Mutating a nanobody against a DauR-like HTH domain

The target is the transcriptional regulator DauR-like HTH domain-containing protein from Dermacoccaceae, possibly a single domain of it: MSESSSRLEDALSELLERVGGVVVSDPQPDDVPITFDGSTIHVRVPAAEHDLSDGLSRLIQSVETELGAPLSSLPRAQKQHAVRLLEERGAFEMRRSAETVAEAMNLSRFTIYNYLNRMRESS

The starting binder is a nanobody, numbered sequentially along its chain: EVQLVESGGGLVQPGGSLRLSCTTSTSILIFEGMGWYRQAPGKQRELVASIAKSGQLEYADSMKGRFTISRDNARNTVFLEMNNLTTEDTAVYYCNALKLIGDNVVEFYWGQGTQVTVSS

Predicted structure:
Amino acid sequence: MSESSSRLEDALSELLERVGGVVVSDPQPDDVPITFDGSTIHVRVPAAEHDLSDGLSRLIQSVETELGAPLSSLPRAQKQHAVRLLEERGAFEMRRSAETVAEAMNLSRFTIYNYLNRMRESS
Amino acid sequence: EVQLVESGGGLVQPGGSLRLSCTTSTSILIFEGMGWYRQAPGKQRELVASIAKSGQLEYADSMKGRFTISRDNARNTVFLEMNNLTTEDTAVYYCNALKLIGDNVVEFYWGQGTQVTVSS
């Protein structure tokens, strides 16, 4: 292991602790490669955070299948309906979910949070 | 301490126009977005228009191009230009801002409201 690789691991150690990631010696396809100064390390991000991203994508895809179109192409009334479906299915309990849904719908996070707030006031 | 102060409401005849202003005590760039809501007596508060930090706009369908939201970042002010007003536009209009304070955690700020009355 080169001095550059060891310094890279040390420099990243606080970030890795904050995200729960670990440096791995037997990389797998979903591990994140980081290359600096000719040295490469592989970082494994916790399955919970990775699974959260996959889970949200699956929820989005299920709603797209149910409504028959990508979220970004839905008429406004159907975008509001899609947010209701996602809320009912727990999508907004996931990390970064409002940002991800807003991007999928080509809307702002402001709009997503206002849709959610309006639904909660109605129920 | 965030404060939102609305102005520009009042009495106007049908077909008339008003321009509402909302000035913040802080830079408006700390918000993910700002917008206008209204509430008529006995009704739920409803979105009128919003402008996201990115500049993305949204209007309630019932406004049909009669209302325009805009902002002046240098003056920390958001405007609502209302044209061709009808008696159905009579309501208290509230300025609203949204700040992200964590992952999926938000804080809403509201002004005191300004009365708009459309009456002949």

All structures and binding outcomes here are computer predictions, not measurements.

1. Could you tell me whether Glu58→Tyr in CDR2, together with Leu98→Phe in CDR3, makes this a weaker binder? Result: Yes, it is predicted to be much weaker, and the starting design remains the template. The binder's Glu58 forms a salt bridge with target Arg76 and hydrogen bonds with target Thr111 and Tyr115, while its Leu98 rests against target Phe110 and Tyr113. The variant cannot be placed reliably on the target. Lost charge at 58 or extra bulk at 98 could each be responsible.

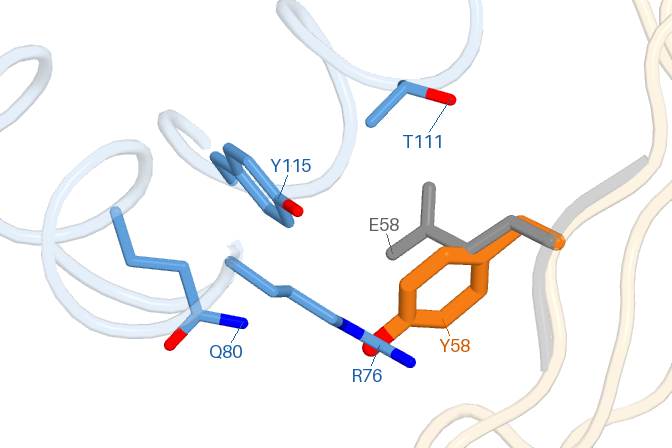
Glu58→Tyr overlaid on the template's pose near target Arg76, Thr111 and Tyr115, with the old side chain gray, the new one orange and target residues blue. Throughout, dashed lines are the polar contacts of just the one model drawn; some don't hold up in repeat predictions, and the text doesn't count them.

2. Would Phe108→Met in CDR3 disrupt binding? Result: No, predicted binding looks undisturbed, and the template stays. The phenylalanine lies against target Tyr113 and Asn117, whereas methionine keeps only Asn117. Elsewhere, binder Tyr37 settles against target Asn114, and binder Glu58 against target Thr111. An aromatic ring seems dispensable at 108.

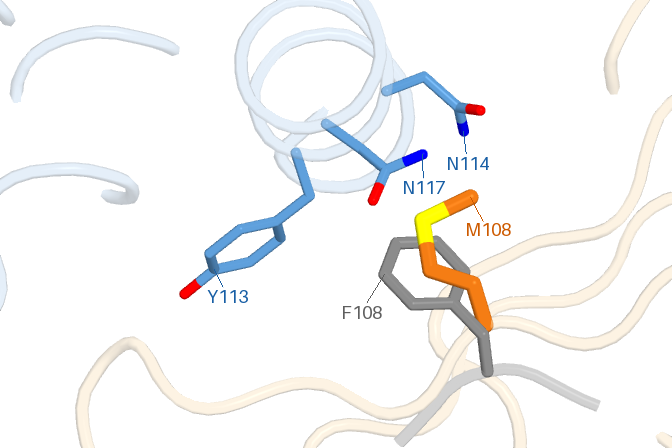
Phe108→Met beside target Tyr113, Asn114 and Asn117.

3. How does Ala52→Ser in CDR2 alter recognition of the target? Result: Modelled recognition is essentially unchanged, so the mutation is not kept. Alanine and serine both only graze target Ser108, and the added hydroxyl finds no hydrogen-bond partner on the target. Binder Tyr37 gains contact with target Asn114, to no evident benefit.

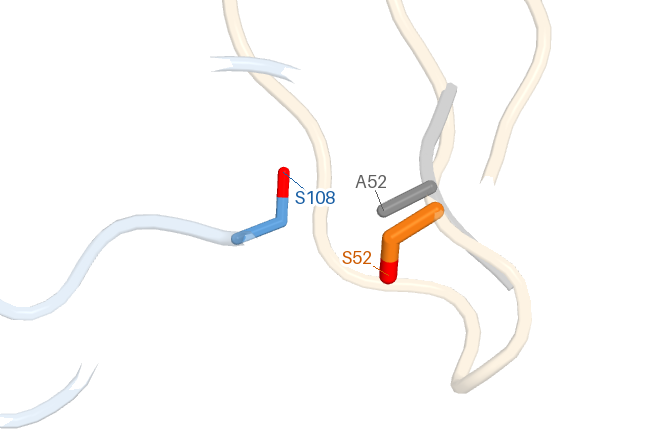
Ala52→Ser beside target Ser108.

4. Is Glu58→Lys worth making? Result: Probably not; binding is predicted to fall sharply, and the template stays. No dependable bound structure emerges. Lysine puts a positive charge where the glutamate pairs with target Arg76, and it cannot accept hydrogen bonds from target Thr111 or Tyr115. As this mutation comes alone, it suggests that the acid at 58 is an anchor.

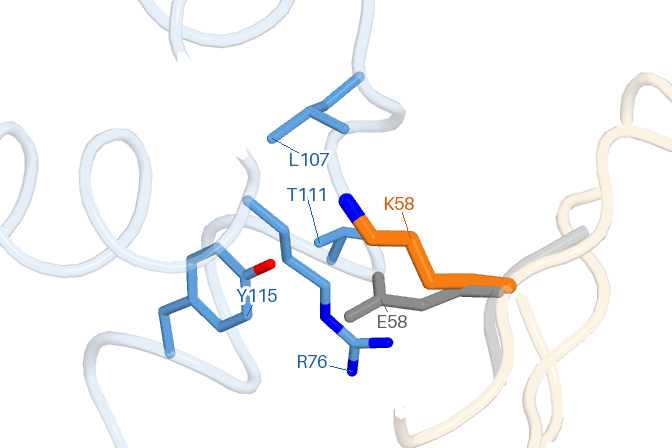
Glu58→Lys overlaid on the template's pose near target Arg76, Thr111 and Tyr115.

5. I wonder whether Leu100→Asp and Asp103→Ala, both in CDR3, weaken the binder? Result: Not weaker, just about equivalent in the prediction, and neither is kept. Position 100 trades contact with target Tyr113 for a salt bridge to target Arg109. Position 103 gives up its salt bridge to target Arg95 and its hydrogen bond to the Arg96 backbone, leaving alanine without a lasting partner. Binder Asn104 also loses hydrogen bonds to target Met94 and Tyr113. Meanwhile, binder Tyr37 gains contact with target Phe110 and Asn114, and the backbone of binder Arg45 bonds to target Arg118. The gains and losses may cancel.

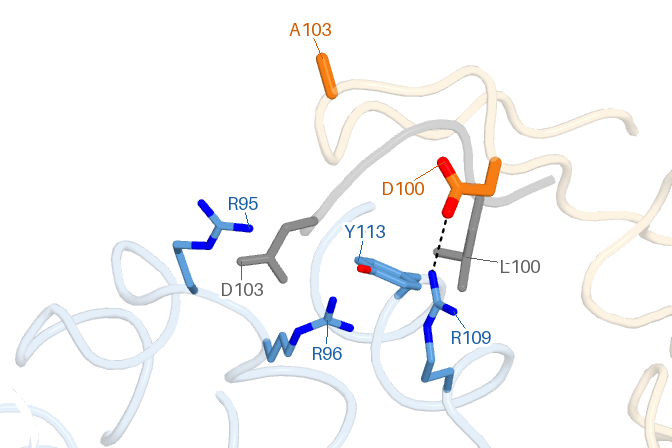
Leu100→Asp and Asp103→Ala among target Arg95, Arg96, Arg109 and Tyr113.

6. Would Gln56→Met in CDR2 and Asn96→His in CDR3 disrupt binding? Result: No, they enhance predicted binding, and this variant becomes the template. The glutamine touches target Leu107 and hydrogen-bonds to the backbone of target Asn106. Methionine forfeits that bond but lies along the loop from Asn106 through Ser108. At 96, asparagine only brushes target Phe110 and Asn114, whereas histidine presses against both and hydrogen-bonds to Asn114. Binder Glu58 also gains packing against target Thr111. Both new side chains plausibly fill space better, but their contributions cannot be separated.

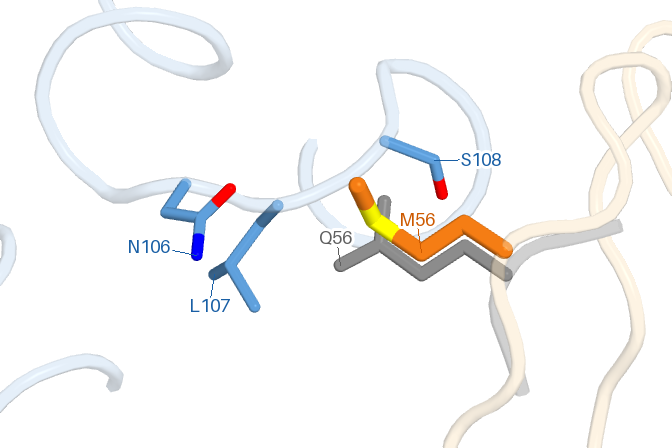
Gln56→Met beside target Asn106, Leu107 and Ser108.

7. How do Gly33→Ala in CDR1 and Leu98→Tyr alter recognition? Result: Predicted recognition worsens greatly, and both are dropped. In the template, the glycine sits just within reach of target Phe110, and the leucine meets target Phe110 and Tyr113. The variant has no convincing placement. An added methyl group or a large ring could crowd the space around Phe110, though either mutation might be the cause.

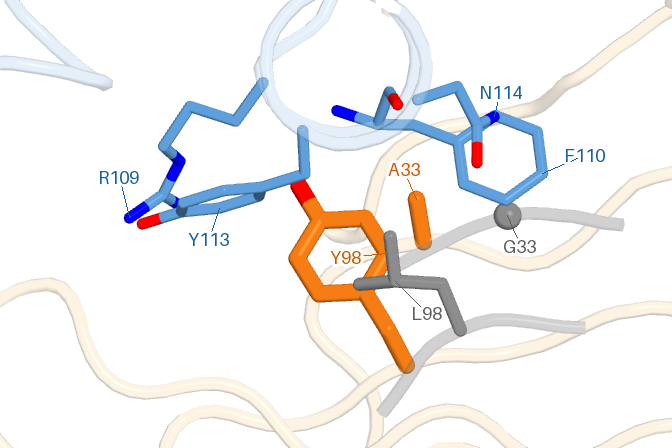
Leu98→Tyr and Gly33→Ala near target Phe110, Tyr113 and Asn114.

8. Are Ser50→Leu in CDR2 and Phe108→Met worth making? Result: Probably, yes. A gain in binding is predicted, and both enter the template. Serine contacts only target Phe110, while leucine spans Phe110, Thr111 and Asn114 on the same helix. Methionine again keeps target Asn117 and lets go of Tyr113. Binder Glu32 and Ala52 now also lean on target Phe110, and binder Tyr37 on target Arg118. Since Phe108→Met alone made little difference on the earlier template, Leu50 is the likelier source of the gain, perhaps by burying more of the Phe110 ring.

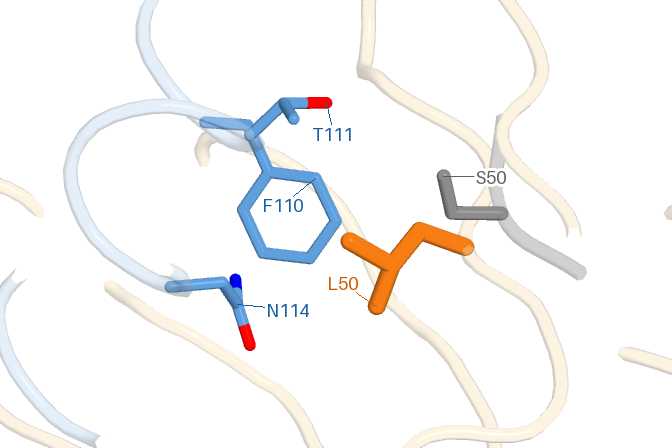
Ser50→Leu beside target Phe110, Thr111 and Asn114.

9. Might you tell me whether His96→Arg and Leu100→Ile make a weaker binder? Result: Yes, a far weaker one is predicted, so the template stays. The histidine fits against target Phe110 and hydrogen-bonds to target Asn114, and the leucine touches target Tyr113. With both replaced, the bound arrangement is uncertain. A long, charged arginine may suit the histidine's site poorly, but an effect of isoleucine's branching cannot be excluded.

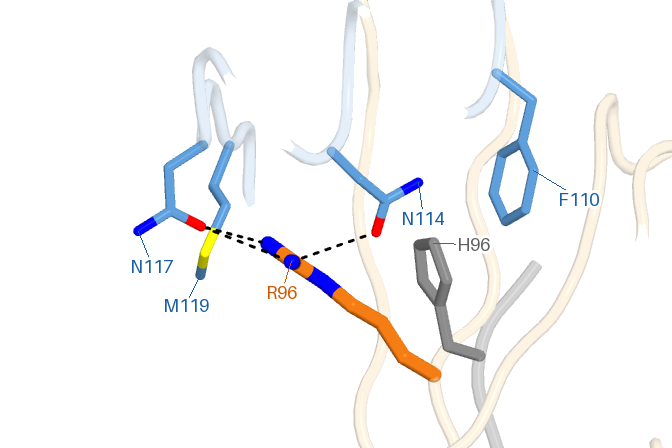
His96→Arg near target Phe110, Asn114 and Asn117.

10. Would Ala52→Lys and Leu98→Gln disrupt binding? Result: Yes, predicted binding is severely disrupted, and neither is carried forward. Both original side chains contact target Phe110, with the leucine also reaching target Tyr113. No trustworthy complex is found for the variant. Long polar side chains seem poor replacements around these aromatic rings, although the loss cannot be assigned to one of them.

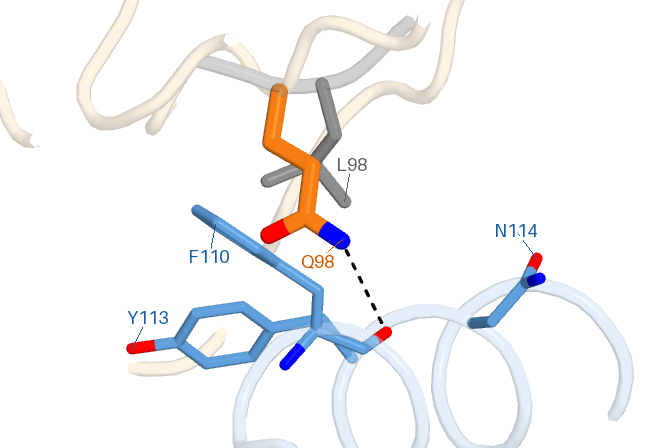
Leu98→Gln near target Phe110, Tyr113 and Asn114.

11. How does Glu58→Asp alter recognition? Result: Modelled recognition improves, and Asp58 joins the template. The shorter acid keeps the salt bridge to target Arg76, the hydrogen bond to target Tyr115 and the contact with target Thr111. It nestles against Tyr115, where the glutamate lay along Arg76. The contacts differ too little to explain the gain fully, but a less flexible side chain may hold the same charge in place more readily.

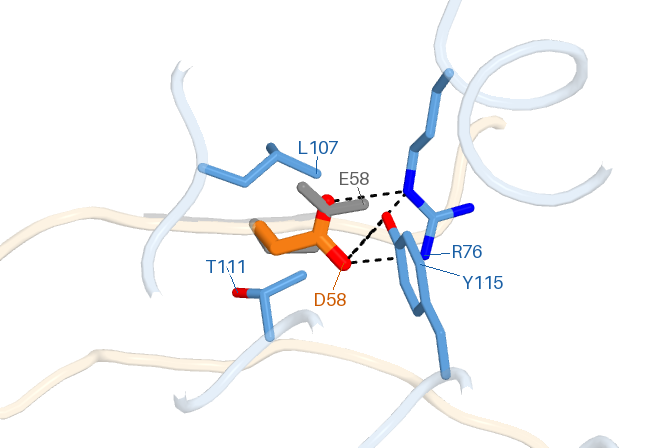
Glu58→Asp among target Arg76, Thr111 and Tyr115.

12. Is it worth making Asp58→Tyr and Tyr59→Val in CDR2? Result: Probably not; a steep fall in binding is predicted, and the template stays. Both original residues hold target Arg76, the aspartate by a salt bridge and the tyrosine through its backbone. The variant cannot be positioned with confidence. Valine could in principle keep a backbone bond, so the missing acid is the likelier problem, in line with trial 4, though the pair is not separated.

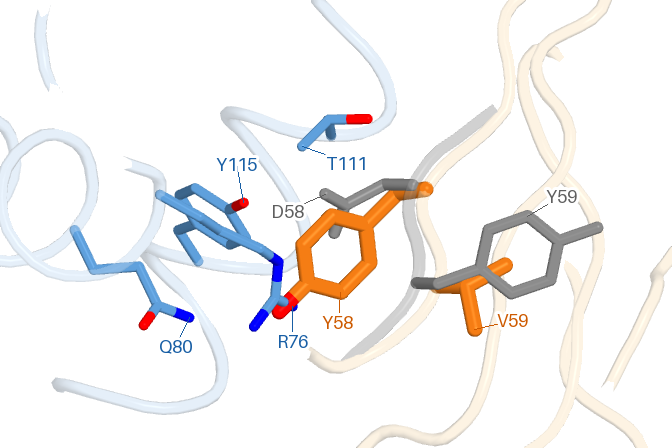
Asp58→Tyr and Tyr59→Val overlaid on the template's pose near target Arg76, Thr111 and Tyr115.

13. I was wondering whether Leu98→Asp on its own weakens the binder? Result: Yes, predicted binding is much weaker, and Leu98 is retained. The nanobody adopts a different pose, in which the aspartate touches target Phe110 and hydrogen-bonds to target Ser108 but has no contact with target Tyr113. The site between Phe110 and Tyr113 probably favors a hydrophobic side chain, since burying a charge there would be costly.

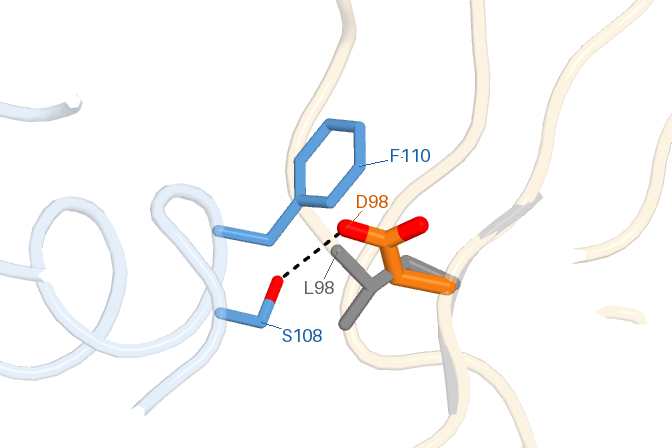
Leu98→Asp near target Ser108 and Phe110, with the template overlaid on the variant's pose.

14. Would His96→Asn and Leu98→Ala disrupt binding? Result: Yes, the modelled disruption is large, and the template stays. The restored asparagine only skims target Phe110 and Asn114, without histidine's hydrogen bond. Alanine touches target Phe110 but falls short of Tyr113. Binder Asp58 loses its packing against target Thr111 and Tyr115. Binder Asn104 swaps a hydrogen bond to target Tyr113 for one to the backbone of target Ala98, and binder Met108 picks up Tyr113. Shrinking both side chains likely leaves the centre of the interface underfilled.

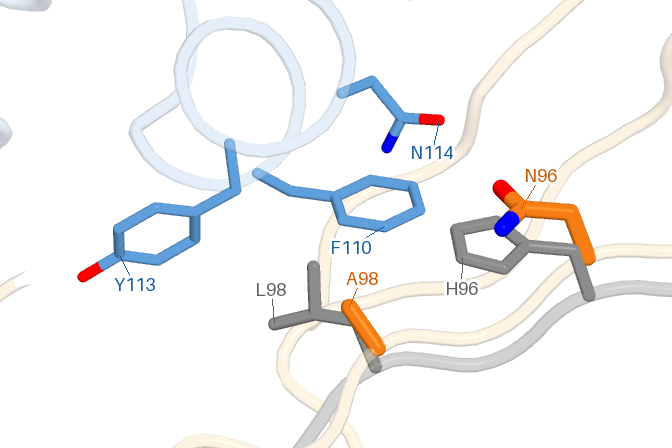
His96→Asn and Leu98→Ala near target Phe110, Tyr113 and Asn114.

15. How do Met34→Phe in CDR1 and Leu50→Trp alter recognition? Result: Recognition is predicted to worsen greatly, and both are discarded. The methionine has only marginal contact with target Phe110, while the leucine fits against target Phe110, Thr111 and Asn114. The variant yields no reliable complex. Tryptophan may overfill the space that leucine occupies, or phenylalanine may disturb the nanobody's own packing.

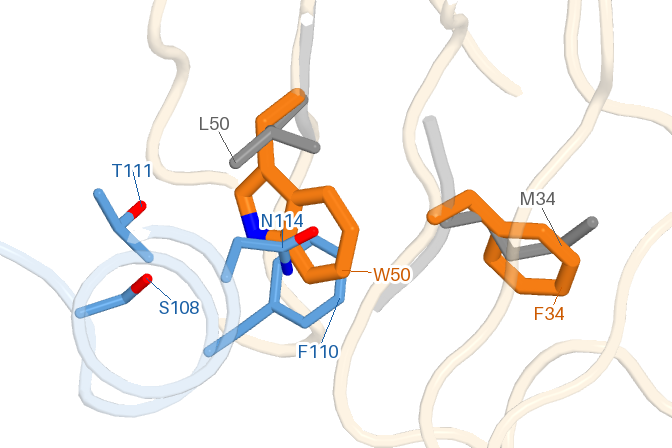
Leu50→Trp and Met34→Phe overlaid on the template's pose near target Phe110, Thr111 and Asn114.

The best design overall comes from trial 11 and carries Ser50→Leu, Gln56→Met, Glu58→Asp, Asn96→His and Phe108→Met. It is predicted to bind far better than the starting nanobody, with moderate confidence in the modelled interface.

Its sequence is: EVQLVESGGGLVQPGGSLRLSCTTSTSILIFEGMGWYRQAPGKQRELVALIAKSGMLDYADSMKGRFTISRDNARNTVFLEMNNLTTEDTAVYYCHALKLIGDNVVEMYWGQGTQVTVSS

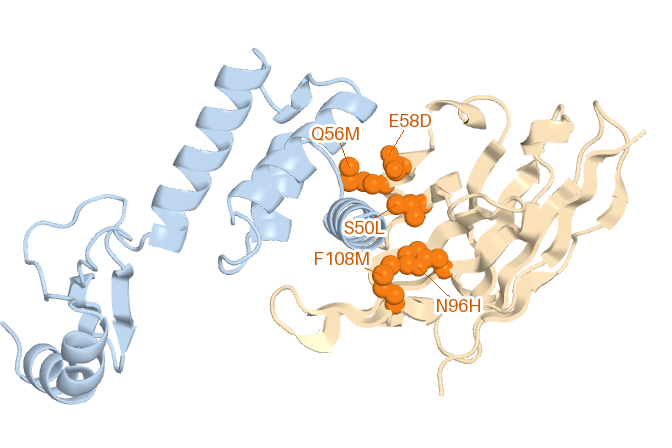
The final complex, with the target pale blue, the binder pale orange and the side chains that differ from the start as orange spheres.

The predictions favor a binder that closely covers the target helix bearing Phe110, Tyr113 and Asn114. That means medium-sized aliphatic side chains at binder positions 50 and 98, with leucine at both. Every variant that replaces Leu98, whether with a larger, smaller or polar residue, is predicted to bind far worse, although only aspartate is tried alone. Binder position 58 needs an acid, preferably aspartate, facing target Arg76 and Tyr115. His96 against target Phe110 and Asn114 and Met56 along the target's Leu107 loop are favored as a pair.

There appears to be more freedom at binder position 108 and at 100 and 103 taken together. The predictions argue against removing or reversing the charge at 58 and against placing an acid at 98. More tentatively, because those mutations come in pairs, they discourage bulky or long charged side chains around target Phe110.